Engineer: One methionine stands out on this target: a greasy side chain in a helix near the end of the chain, touched by more of the starting binder's residues than any other. The target is limonene-1,2-epoxide hydrolase, a bacterial enzyme that opens an epoxide ring with water. The binder is a nanobody, which grips with three loops, CDR1 to CDR3, carried on a framework. Numbers run sequentially along each chain, not by an antibody scheme.
Target sequence: MSNSDVITAFCEAWAERDLDKIMDFFTDDAVYHNIPVDPASVGKEEIRAVIESFTAAPQSIEFKVHHQAESSDGVVMNERTDVFRIGDGAIQLRVMGTFELTDGKISAWRDYFDMQQYMNQLPQQGQSS
Starting binder sequence: QVQLQESGGGLEQPGGSLRLSCATSGVISRIFQMGWYRQAPGKQRELVATFFGPRIKVYADFVEGRFTISRDNAKNTVYLQMNGLRPEDTAVYYCHALLRPSEDADAEYYWGQGTQVTVSS

Computed backbone of the complex, before any changes:
């Protein structure tokens, strides 16, 4: 199974929203960094907490991969649209991702995106308190 | 149901400071994201700063380090410390909460009534 095939499976696993399955893709000491947001998360405990932050509110998540490539030294990169369906709305986030793998598991994952693009898609209308 | 109440707005001079507060009540256990948006006359509502889950703070680029979001979980209150105020910061500031889904409900968005911040030109 190529590193590219592993990342394709990883992106597809998000549709199930099964945190245990998602976490099985990482090495024990993996580093996950949403580049607009410091600091990075180191190790499965911190990574799980960040993934829970993105999976807690949506009823569905889809990583729509548009392009994916693998470098000669095995680094996988993709361009995707991540779709988060929350209530009656959807947030669409354009992302470039970089994945380093060790023994078929993700050892580093960096996502490049505009966090304001995500946050400004929250509904302008909601329930008044 | 969640109720959000903003306070702390007012009139300031350029370079001045204000501290906004947003108190929450009701079913607060579902609150996942909480923060501040603003709306100037004739403009769309825009992010200022927010907590996003337990570990992440997000600031809009225009904040430029001048504002700090914080919270006091014992008081169920989120704060926005606003320093270095500029006339461009003049807007109504809204508290916002996102509630994660539960067994009986989808994700929900709540907005407060807003508090006016005015920075003299």
């Amino acid at each position: 199974m190529s590193n590219s095939d592993v990342i394709t499976a990883f992106c597809e696993a998000w549709a199930e929203r099964d945190l245990d399955k998602i976490m099985d893709f990482f090495t024990d000491d993996a580093v996950y960094h949403n580049i607009p947001v410091d600091p990075a998360s180191v190790g499965k405990e911190e990574i799980r907490a960040v993934i829970e932050s993105f999976t807690a509110a949506p009823q569905s998540i889809e990583f729509k991969v548009h392009h994916q490539a693998e470098s000669s030294d095995g680094v996988v990169m993709n361009e995707r649209t991540d779709v988060f369906r929350i209530g009656d709305g959807a947030i669409q986030l354009r992302v470039m991702g970089t994945f380093e793998l060790t023994d078929g598991k993700i050892s580093a994952w960096r996502d490049y995106f505009d966090m304001q693009q995500y946050m400004n898609q929250l509904p302008q209308q909601g329930q008044s308190s | 149901q969640v109720q959000l109440q903003e306070s702390g707005g007012g009139l300031e001079q350029p370079g001045g400071s204000l501290r906004l507060s947003c108190a929450t009540s009701g079913v607060i256990s579902r609150i996942f994201q909480m923060g501040w948006y603003r709306q100037a006359p004739g403009k769309q509502r825009e992010l200022v700063a927010t907590f996003f889950g337990p570990r992440i703070k997000v600031y809009a680029d225009f904040v430029e380090g001048r504002f700090t979001i914080s919270r006091d979980n014992a008081k169920n209150t989120v704060y926005l410390q606003m320093n270095g105020l500029r006339p461009e910061d003049t807007a109504v500031y809204y508290c916002h909460a996102l509630l994660r889904p539960s067994e009986d409900a989808d994700a929900e968005y709540y907005w407060g009534q807003g508090t006016q911040v005015t920075v003299s030109s």

Analyst: That methionine is the target's Met119. In the starting model, the binder's Gln33, Tyr37, Leu47, Thr50 and Phe52 all reach it. Around it lie greasy target residues such as Val37, Val50, Phe54 and Leu122, two acids, Glu46 and Glu52, and a polar tail around Gln127 to Ser129. Both the structures and the effects on binding are computed, the latter from a structure prediction model's scoring of the interface; nothing here is measured.

Engineer: The starting binder is the current lead, then. Take p.Asp106Ser/p.Tyr109Thr, both in CDR3. Asp106 has no steady contact; Tyr109 packs on the target's Ile86, Leu122 and Pro123, and its backbone pairs with that of Gln127. Is this mutant a poorer binder than the current lead?

Analyst: Yes, a much poorer binder by prediction, so the lead stands. The model settles on no reliable arrangement, so there are no new contacts to read. Threonine lacks tyrosine's broad ring, which may cost greasy contact, but the two replacements aren't separated.

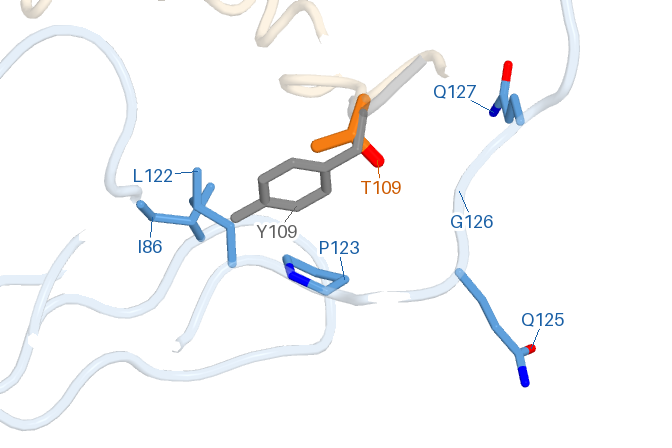
p.Tyr109Thr laid onto the earlier design's pose, old side chain gray, new one orange, and target residues blue, including Ile86, Leu122 and Pro123. Only one of the repeated predictions is pictured each time, with dashes for its possible hydrogen bonds; the text counts only contacts that most of the models share.

Engineer: Assume p.Ile56Val/p.Ala107Leu is introduced into the same lead. Ile56, in CDR2, packs on the target's Val37; Ala107, in CDR3, only grazes Ala57, Ile86 and Gly87. Is binding predicted to drop?

Analyst: Yes, predicted to drop, and by a lot. The lead is unchanged. Again the modelled complex is too uncertain to yield contacts. Valine is a mild change, so leucine's added bulk at 107 is the likelier problem, though the pair leaves that unproven.

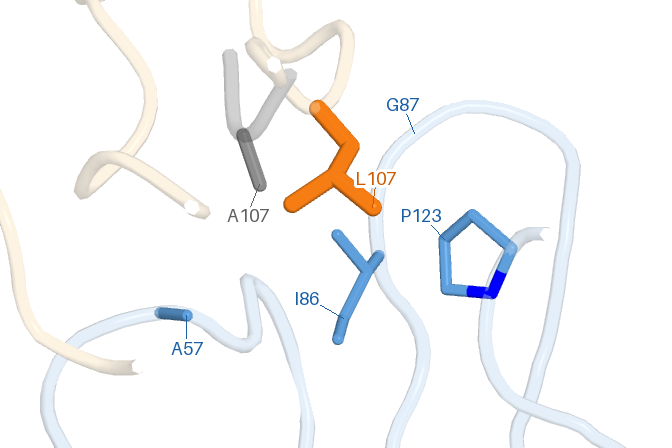
p.Ala107Leu, with target residues Ala57, Ile86, Gly87 and Pro123.

Engineer: For my report I need a short answer: what is the expected effect of p.Leu98Tyr/p.Tyr109Phe on binding? Both sit in CDR3. Leu98 packs on the target's Ala57, and Tyr109 covers Ile86, Leu122 and Pro123.

Analyst: Expected to diminish binding, plainly, so the lead stays. No trustworthy pose emerges. Phenylalanine keeps the ring at 109 and loses only the hydroxyl, while tyrosine brings size and polarity to 98; either could be at fault.

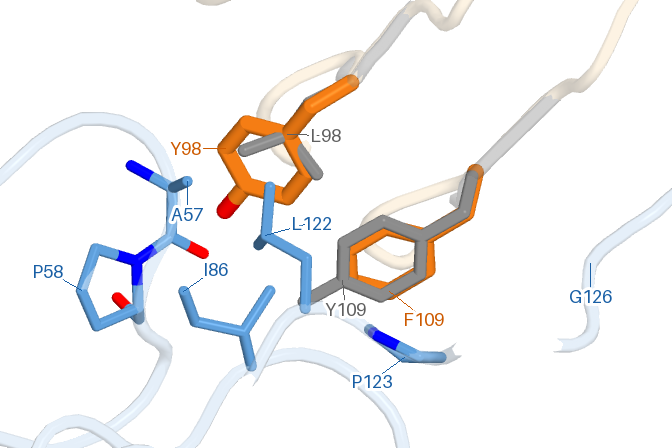
p.Leu98Tyr and p.Tyr109Phe laid onto the earlier design's pose, near target residues Ala57, Ile86, Leu122 and Pro123.

Engineer: Now p.Arg100Met/p.Tyr109Phe, again on the starting binder. Arg100, in CDR3, packs on the target's Ala56; Tyr109 is as before. Would you expect this mutant to loosen the hold on the target?

Analyst: Yes, it is predicted to loosen it greatly, and the lead is kept. The model can't place the binder with confidence. Methionine gives up arginine's positive charge, which may matter, but Tyr109 changes too, so the blame can't be assigned.

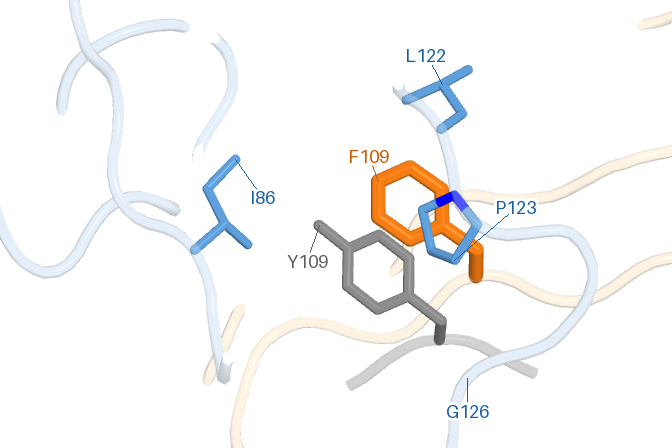
p.Tyr109Phe, with target residues Ile86, Leu122, Pro123 and Gly126.

Engineer: Next, p.Phe52Ala/p.Arg100Phe. Phe52, in CDR2, packs on the target's Ser53, Phe54, Met115, Tyr118 and Met119; Arg100 rests on Ala56. Is this deleterious to binding?

Analyst: Yes, strongly deleterious in the prediction; the lead remains the starting binder. No dependable pose is left to inspect. Alanine is far too small to replace phenylalanine's contacts, a likely part of the loss, though Arg100 changes as well.

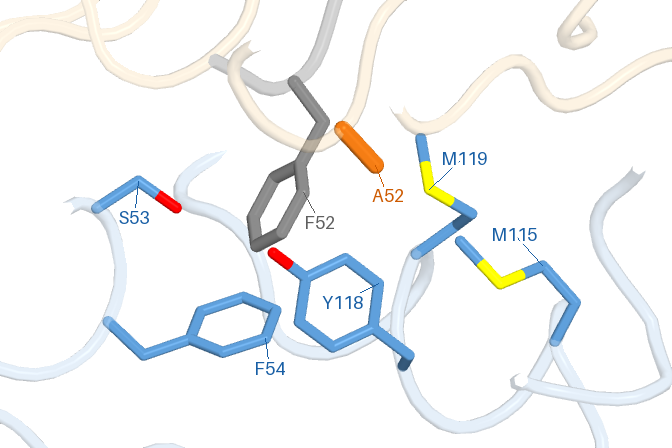
p.Phe52Ala, with target residues Ser53, Phe54, Met115, Tyr118 and Met119.

Engineer: Consider p.Thr50Val/p.Pro101Val. Thr50, in CDR2, packs on the target's Met119, and Pro101, in CDR3, on Ala57. Is this mutant a poorer binder than the current lead?

Analyst: No, it is predicted to be a better binder, and it becomes the current lead. Neither valine holds a steady contact, so they don't explain the gain directly. Elsewhere, the binder's Arg30 now forms a salt bridge with the target's Glu52, and Gln33 hydrogen-bonds to Tyr118. The new pairing of opposite charges probably helps.

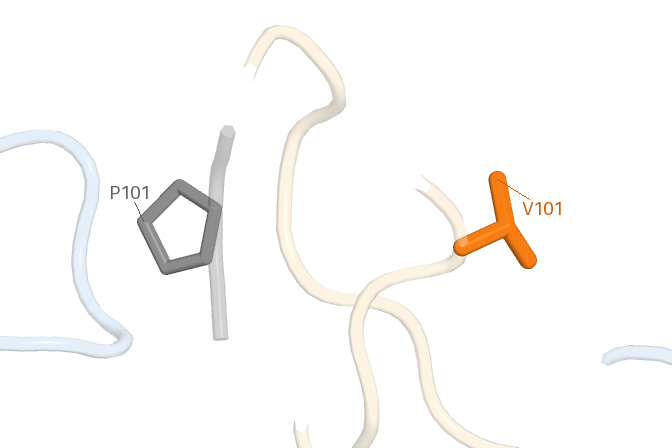
p.Pro101Val, with the old binder laid onto the new pose; no target residue is close enough to be drawn.

Engineer: On that new lead, assume p.Ile56Val/p.Glu108Asp. Ile56 now packs on the target's Val50; Glu108, in CDR3, grazes Gly87 and Gln127. Is binding predicted to drop?

Analyst: No, predicted to stay about level, so the lead is not replaced. Val56 packs on Val37 instead, Asp108 hydrogen-bonds to Ser129, and the binder's Arg100 bonds to the backbone of Ala56. Both replacements keep the chemical character of the originals, which probably explains the small effect.

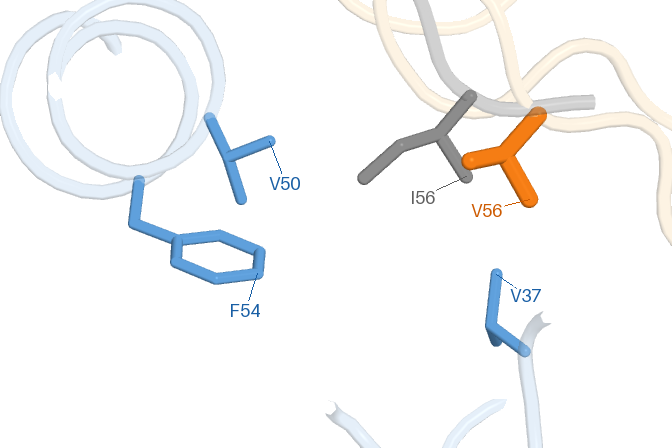
p.Ile56Val, with target residues Val37, Val50 and Phe54.

Engineer: A short answer again: what is the expected effect of p.Gln33Tyr/p.Arg55Asn? Gln33, in CDR1, hydrogen-bonds to the target's Tyr118, and Arg55, in CDR2, forms a salt bridge with Glu46.

Analyst: Expected to have next to no effect; the lead holds. The pose shifts. Tyr33 packs on Leu122, while Asn55 touches nothing steadily. Tyrosine's greasy contact may offset the lost charge pair, but the two effects can't be untangled.

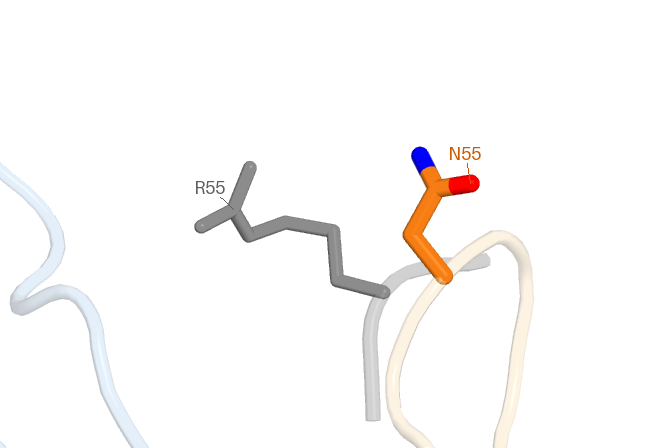
p.Arg55Asn, with the old binder laid onto the new pose; no target residue is close enough to be drawn.

Engineer: What about p.Arg30Trp/p.Phe32Trp, both in CDR1? Arg30 holds its salt bridge with the target's Glu52, and Phe32 packs on Ala56 and Ala57. Would you expect a looser hold?

Analyst: Yes, a far looser one is predicted, and the lead stays. The model offers no firm pose. Tryptophan has no charge with which to answer Glu52, a plausible cause, though the second tryptophan may contribute.

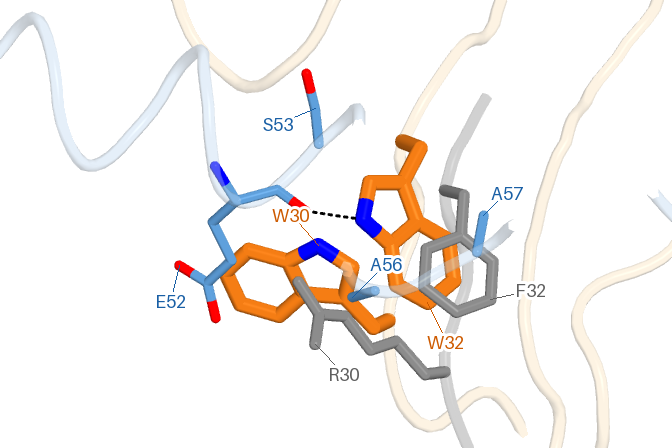
p.Arg30Trp and p.Phe32Trp, with target residues Glu52, Ser53, Ala56 and Ala57.

Engineer: Then p.Asp106Glu/p.Tyr110Ala, in CDR3. Asp106 now hydrogen-bonds to the target's Gln59, and Tyr110 packs on Gln127. Is the pair deleterious?

Analyst: No; it is predicted to be roughly neutral, and the lead is retained. Both new side chains lack steady contacts, and the pose shifts. The binder's Phe32 moves onto Glu52 and Ser53, and Gln33 bonds to the backbone of Ser53. Those contacts may make up for the ones lost.

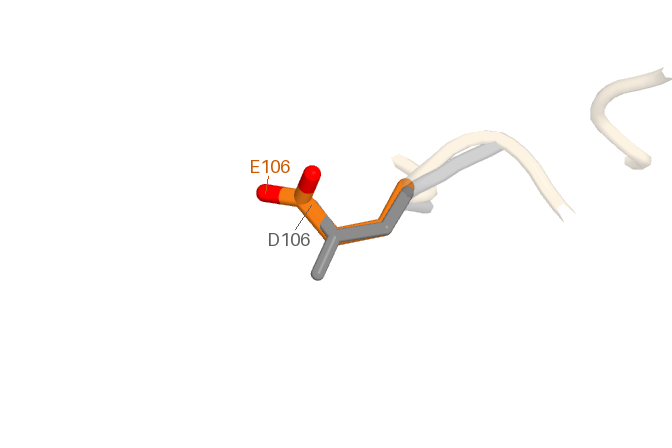
p.Asp106Glu, with the old binder laid onto the new pose; no target residue is close enough to be drawn.

Engineer: A single replacement: p.Ala107Tyr. Ala107, in CDR3, packs on the target's Ala57. Is this mutant a poorer binder than the current lead?

Analyst: Yes, plainly poorer by prediction, so the lead is unchanged. Tyr107 packs on both Ala56 and Ala57, and Tyr37 gains a hydrogen bond to the backbone of Met119, yet Gln33 loses Tyr118. The contacts alone don't settle the matter; tyrosine's bulk in a spot that suits alanine is a reasonable suspect.

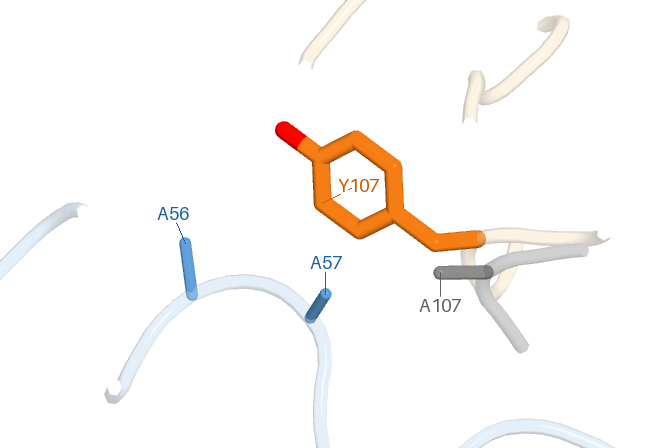
p.Ala107Tyr, with target residues Ala56 and Ala57.

Engineer: Assume p.Leu98Tyr/p.Glu108Asp on the same lead. Leu98 now packs on the target's Ile86, and Glu108 still only grazes Gly87 and Gln127. Is binding predicted to drop?

Analyst: Yes, a plain drop is predicted, and the lead stands. Tyr98 hydrogen-bonds to the backbone of Ala56 and Ala57 and packs on both, while Asp108 finds nothing steady. Those gains don't explain a loss. Since Asp108 comes out level beside Val56, suspicion falls on the larger, more polar Tyr98.

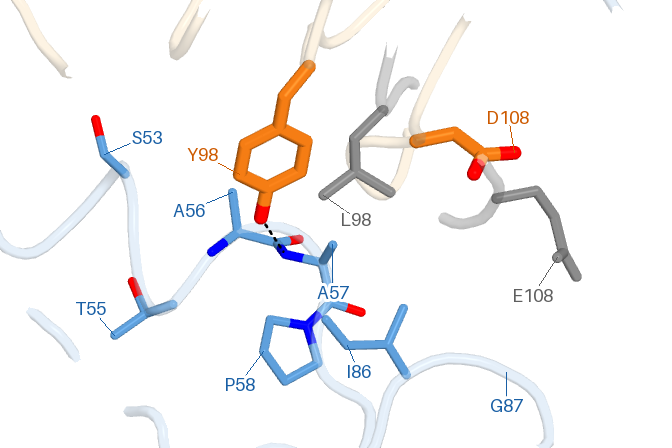
p.Leu98Tyr and p.Glu108Asp, with target residues including Ala56, Ala57, Ile86 and Gly87.

Engineer: For the report, what is the expected effect of p.Ile56Met/p.Arg100Lys? Ile56 packs on the target's Val50, and Arg100 just brushes Ala56.

Analyst: Expected to enhance binding, and this mutant becomes the current lead. Met56 reaches Val37, Val50 and Phe54, and Lys100 hydrogen-bonds to the backbone of Ala56. Methionine's longer greasy side chain suits those greasy neighbours, though lysine may share the credit.

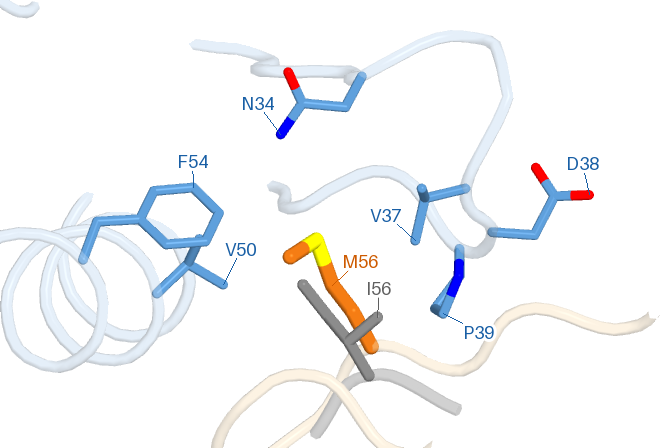
p.Ile56Met, with target residues including Val37, Val50 and Phe54.

Engineer: On that lead, p.Gly53Ala alone. Gly53, in CDR2, hardly meets the target's Ser53. Would you expect the hold to loosen?

Analyst: No, it is predicted to tighten, and this mutant takes over as the current lead. Ala53 packs on the target's Phe54, as does the binder's Phe52, while Met56 lets go of it. The added methyl group probably supplies a little greasy contact that glycine can't.

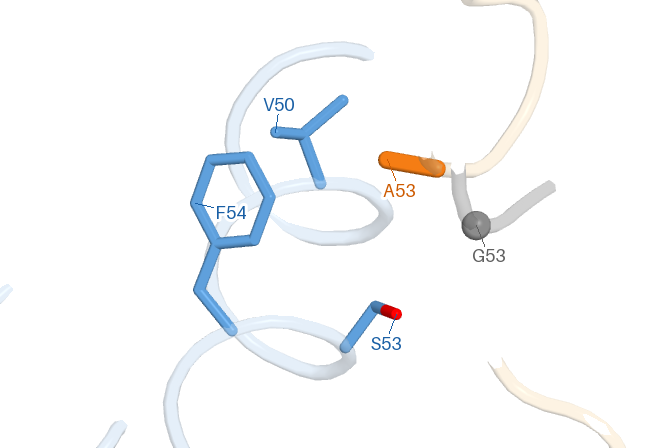
p.Gly53Ala, with target residues Val50, Ser53 and Phe54.

Engineer: Next, p.Phe32Ile/p.Leu98Met. Phe32 packs on the target's Ala56 and Ala57, and Leu98 on Ile86. Is this deleterious?

Analyst: No; it is predicted to be advantageous, and it becomes the current lead. The pose shifts: Ile32 packs on Glu52 and Ser53, Met98 on Ser53 and Ala57. Gln33 now hydrogen-bonds to both the side chain and backbone of Ser53, and Tyr37 to the backbone of Met119. These added polar contacts may account for the gain, which belongs to the pair.

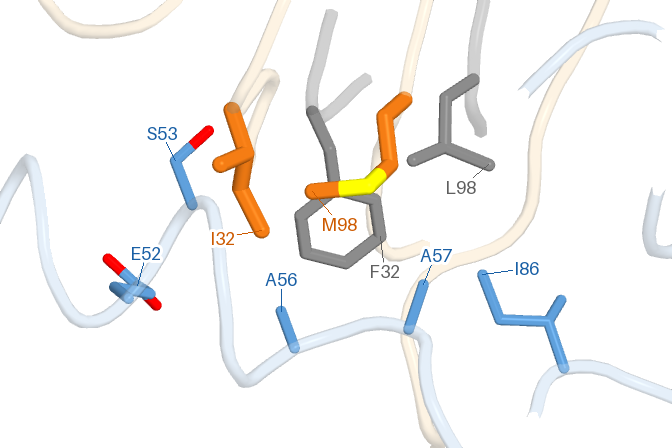
p.Phe32Ile and p.Leu98Met, with target residues Glu52, Ser53, Ala56, Ala57 and Ile86.

Engineer: Now p.Arg30Ser/p.Phe52Ile. Arg30 pairs with the target's Glu52. Phe52 packs on Val50, Ser53, Phe54, Met115, Tyr118 and Met119, and its backbone bonds to Ser53. Is this mutant a poorer binder than the current lead?

Analyst: Yes, far poorer by prediction, so the lead stays. Ser30 touches nothing steadily, and Ile52 keeps the backbone bond but packs only on Met119. Lys100 picks up a salt bridge with Glu52, evidently without rescuing the design. Lost aromatic contact and the lost arginine are both plausible causes.

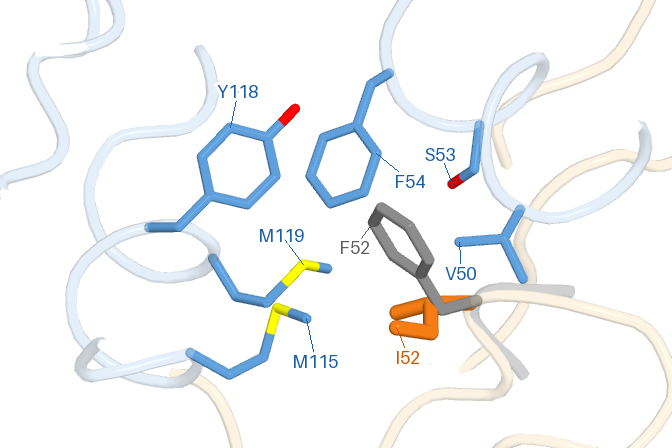
p.Phe52Ile, with target residues Val50, Ser53, Phe54, Met115, Tyr118 and Met119.

Engineer: Assume p.Arg30Gln by itself, against the same salt bridge to Glu52. Is binding predicted to drop?

Analyst: Yes, predicted to drop sharply; the lead is kept. Gln30 merely skims Ala56, and Trp111 loses its backbone bond to Ser129. Here nothing else is replaced, so the loss follows from position 30. Glutamine is polar but uncharged, so it can't form the salt bridge.

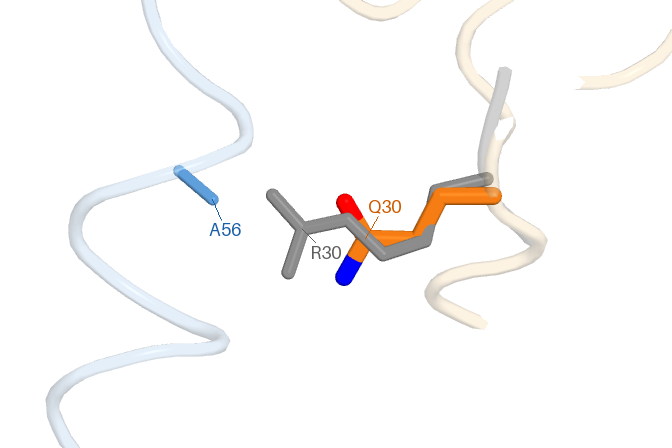
p.Arg30Gln, with the old binder laid onto the new pose, near target residue Ala56.

Engineer: What is the expected effect of p.Phe52Ile/p.Asp106His? Phe52 has the same broad contacts, and Asp106 now forms a salt bridge with the target's Arg17.

Analyst: Expected to diminish binding greatly, leaving the lead in place. Ile52 again packs only on Met119. His106 hydrogen-bonds to the backbone of Ala56 but gives up Arg17. Isoleucine's smaller, non-aromatic side chain is a likely factor, with the lost acid a possible second.

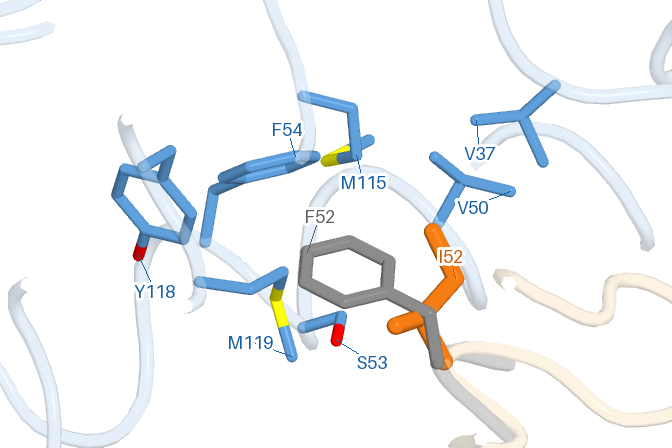
p.Phe52Ile, with target residues including Val50, Phe54, Met115, Tyr118 and Met119.

Engineer: Which design is the overall best?

Analyst: The one carrying p.Phe32Ile/p.Leu98Met on top of the earlier gains. It is predicted to bind far better than the starting binder, and differs from it at positions 32, 50, 53, 56, 98, 100 and 101.
Final binder sequence: QVQLQESGGGLEQPGGSLRLSCATSGVISRIIQMGWYRQAPGKQRELVAVFFAPRMKVYADFVEGRFTISRDNAKNTVYLQMNGLRPEDTAVYYCHAMLKVSEDADAEYYWGQGTQVTVSS

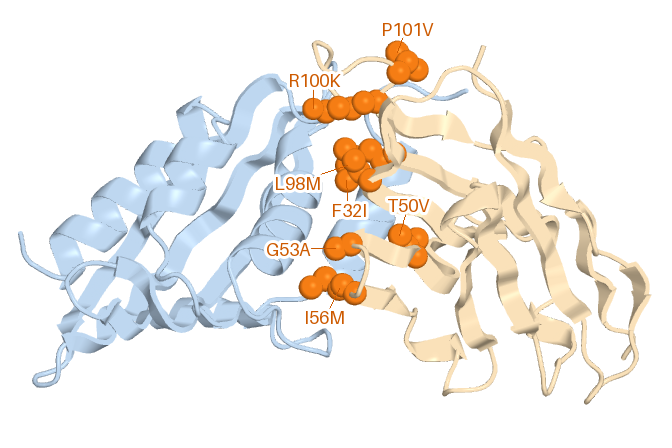
The whole final complex, target pale blue and binder pale orange, with the side chains that differ from the start as orange spheres.

Engineer: So what does this target want from a binder?

Analyst: The predictions favor a positive charge at 30, facing the target's Glu52. Glutamine alone costs a great deal there, and serine and tryptophan appear only in failing pairs. They also favor a large aromatic at 52, spread over Phe54, Met115, Tyr118 and Met119: alanine and isoleucine both fail, though always with a partner.

Around these anchors, small or flexible greasy side chains do well. Alanine at 53 helps on its own. Methionine at 56, near Val37 and Val50, and isoleucine at 32 with methionine at 98 arrive in winning pairs, as do lysine at 100 and valines at 50 and 101, so their separate shares are unknown.

Avoid bulk at 107, where tyrosine alone hurts and leucine sits in a failing pair, and tyrosine at 98, which is in two losing pairs. Keeping tyrosine at 109 is prudent, since every change there comes in a losing pair. An acid at 106 looks sensible but less certain: serine and histidine sit in failing pairs, while glutamate holds level without a steady contact. Positions 55 and 110 seem more forgiving, as losing their contacts in paired changes leaves predicted binding about level.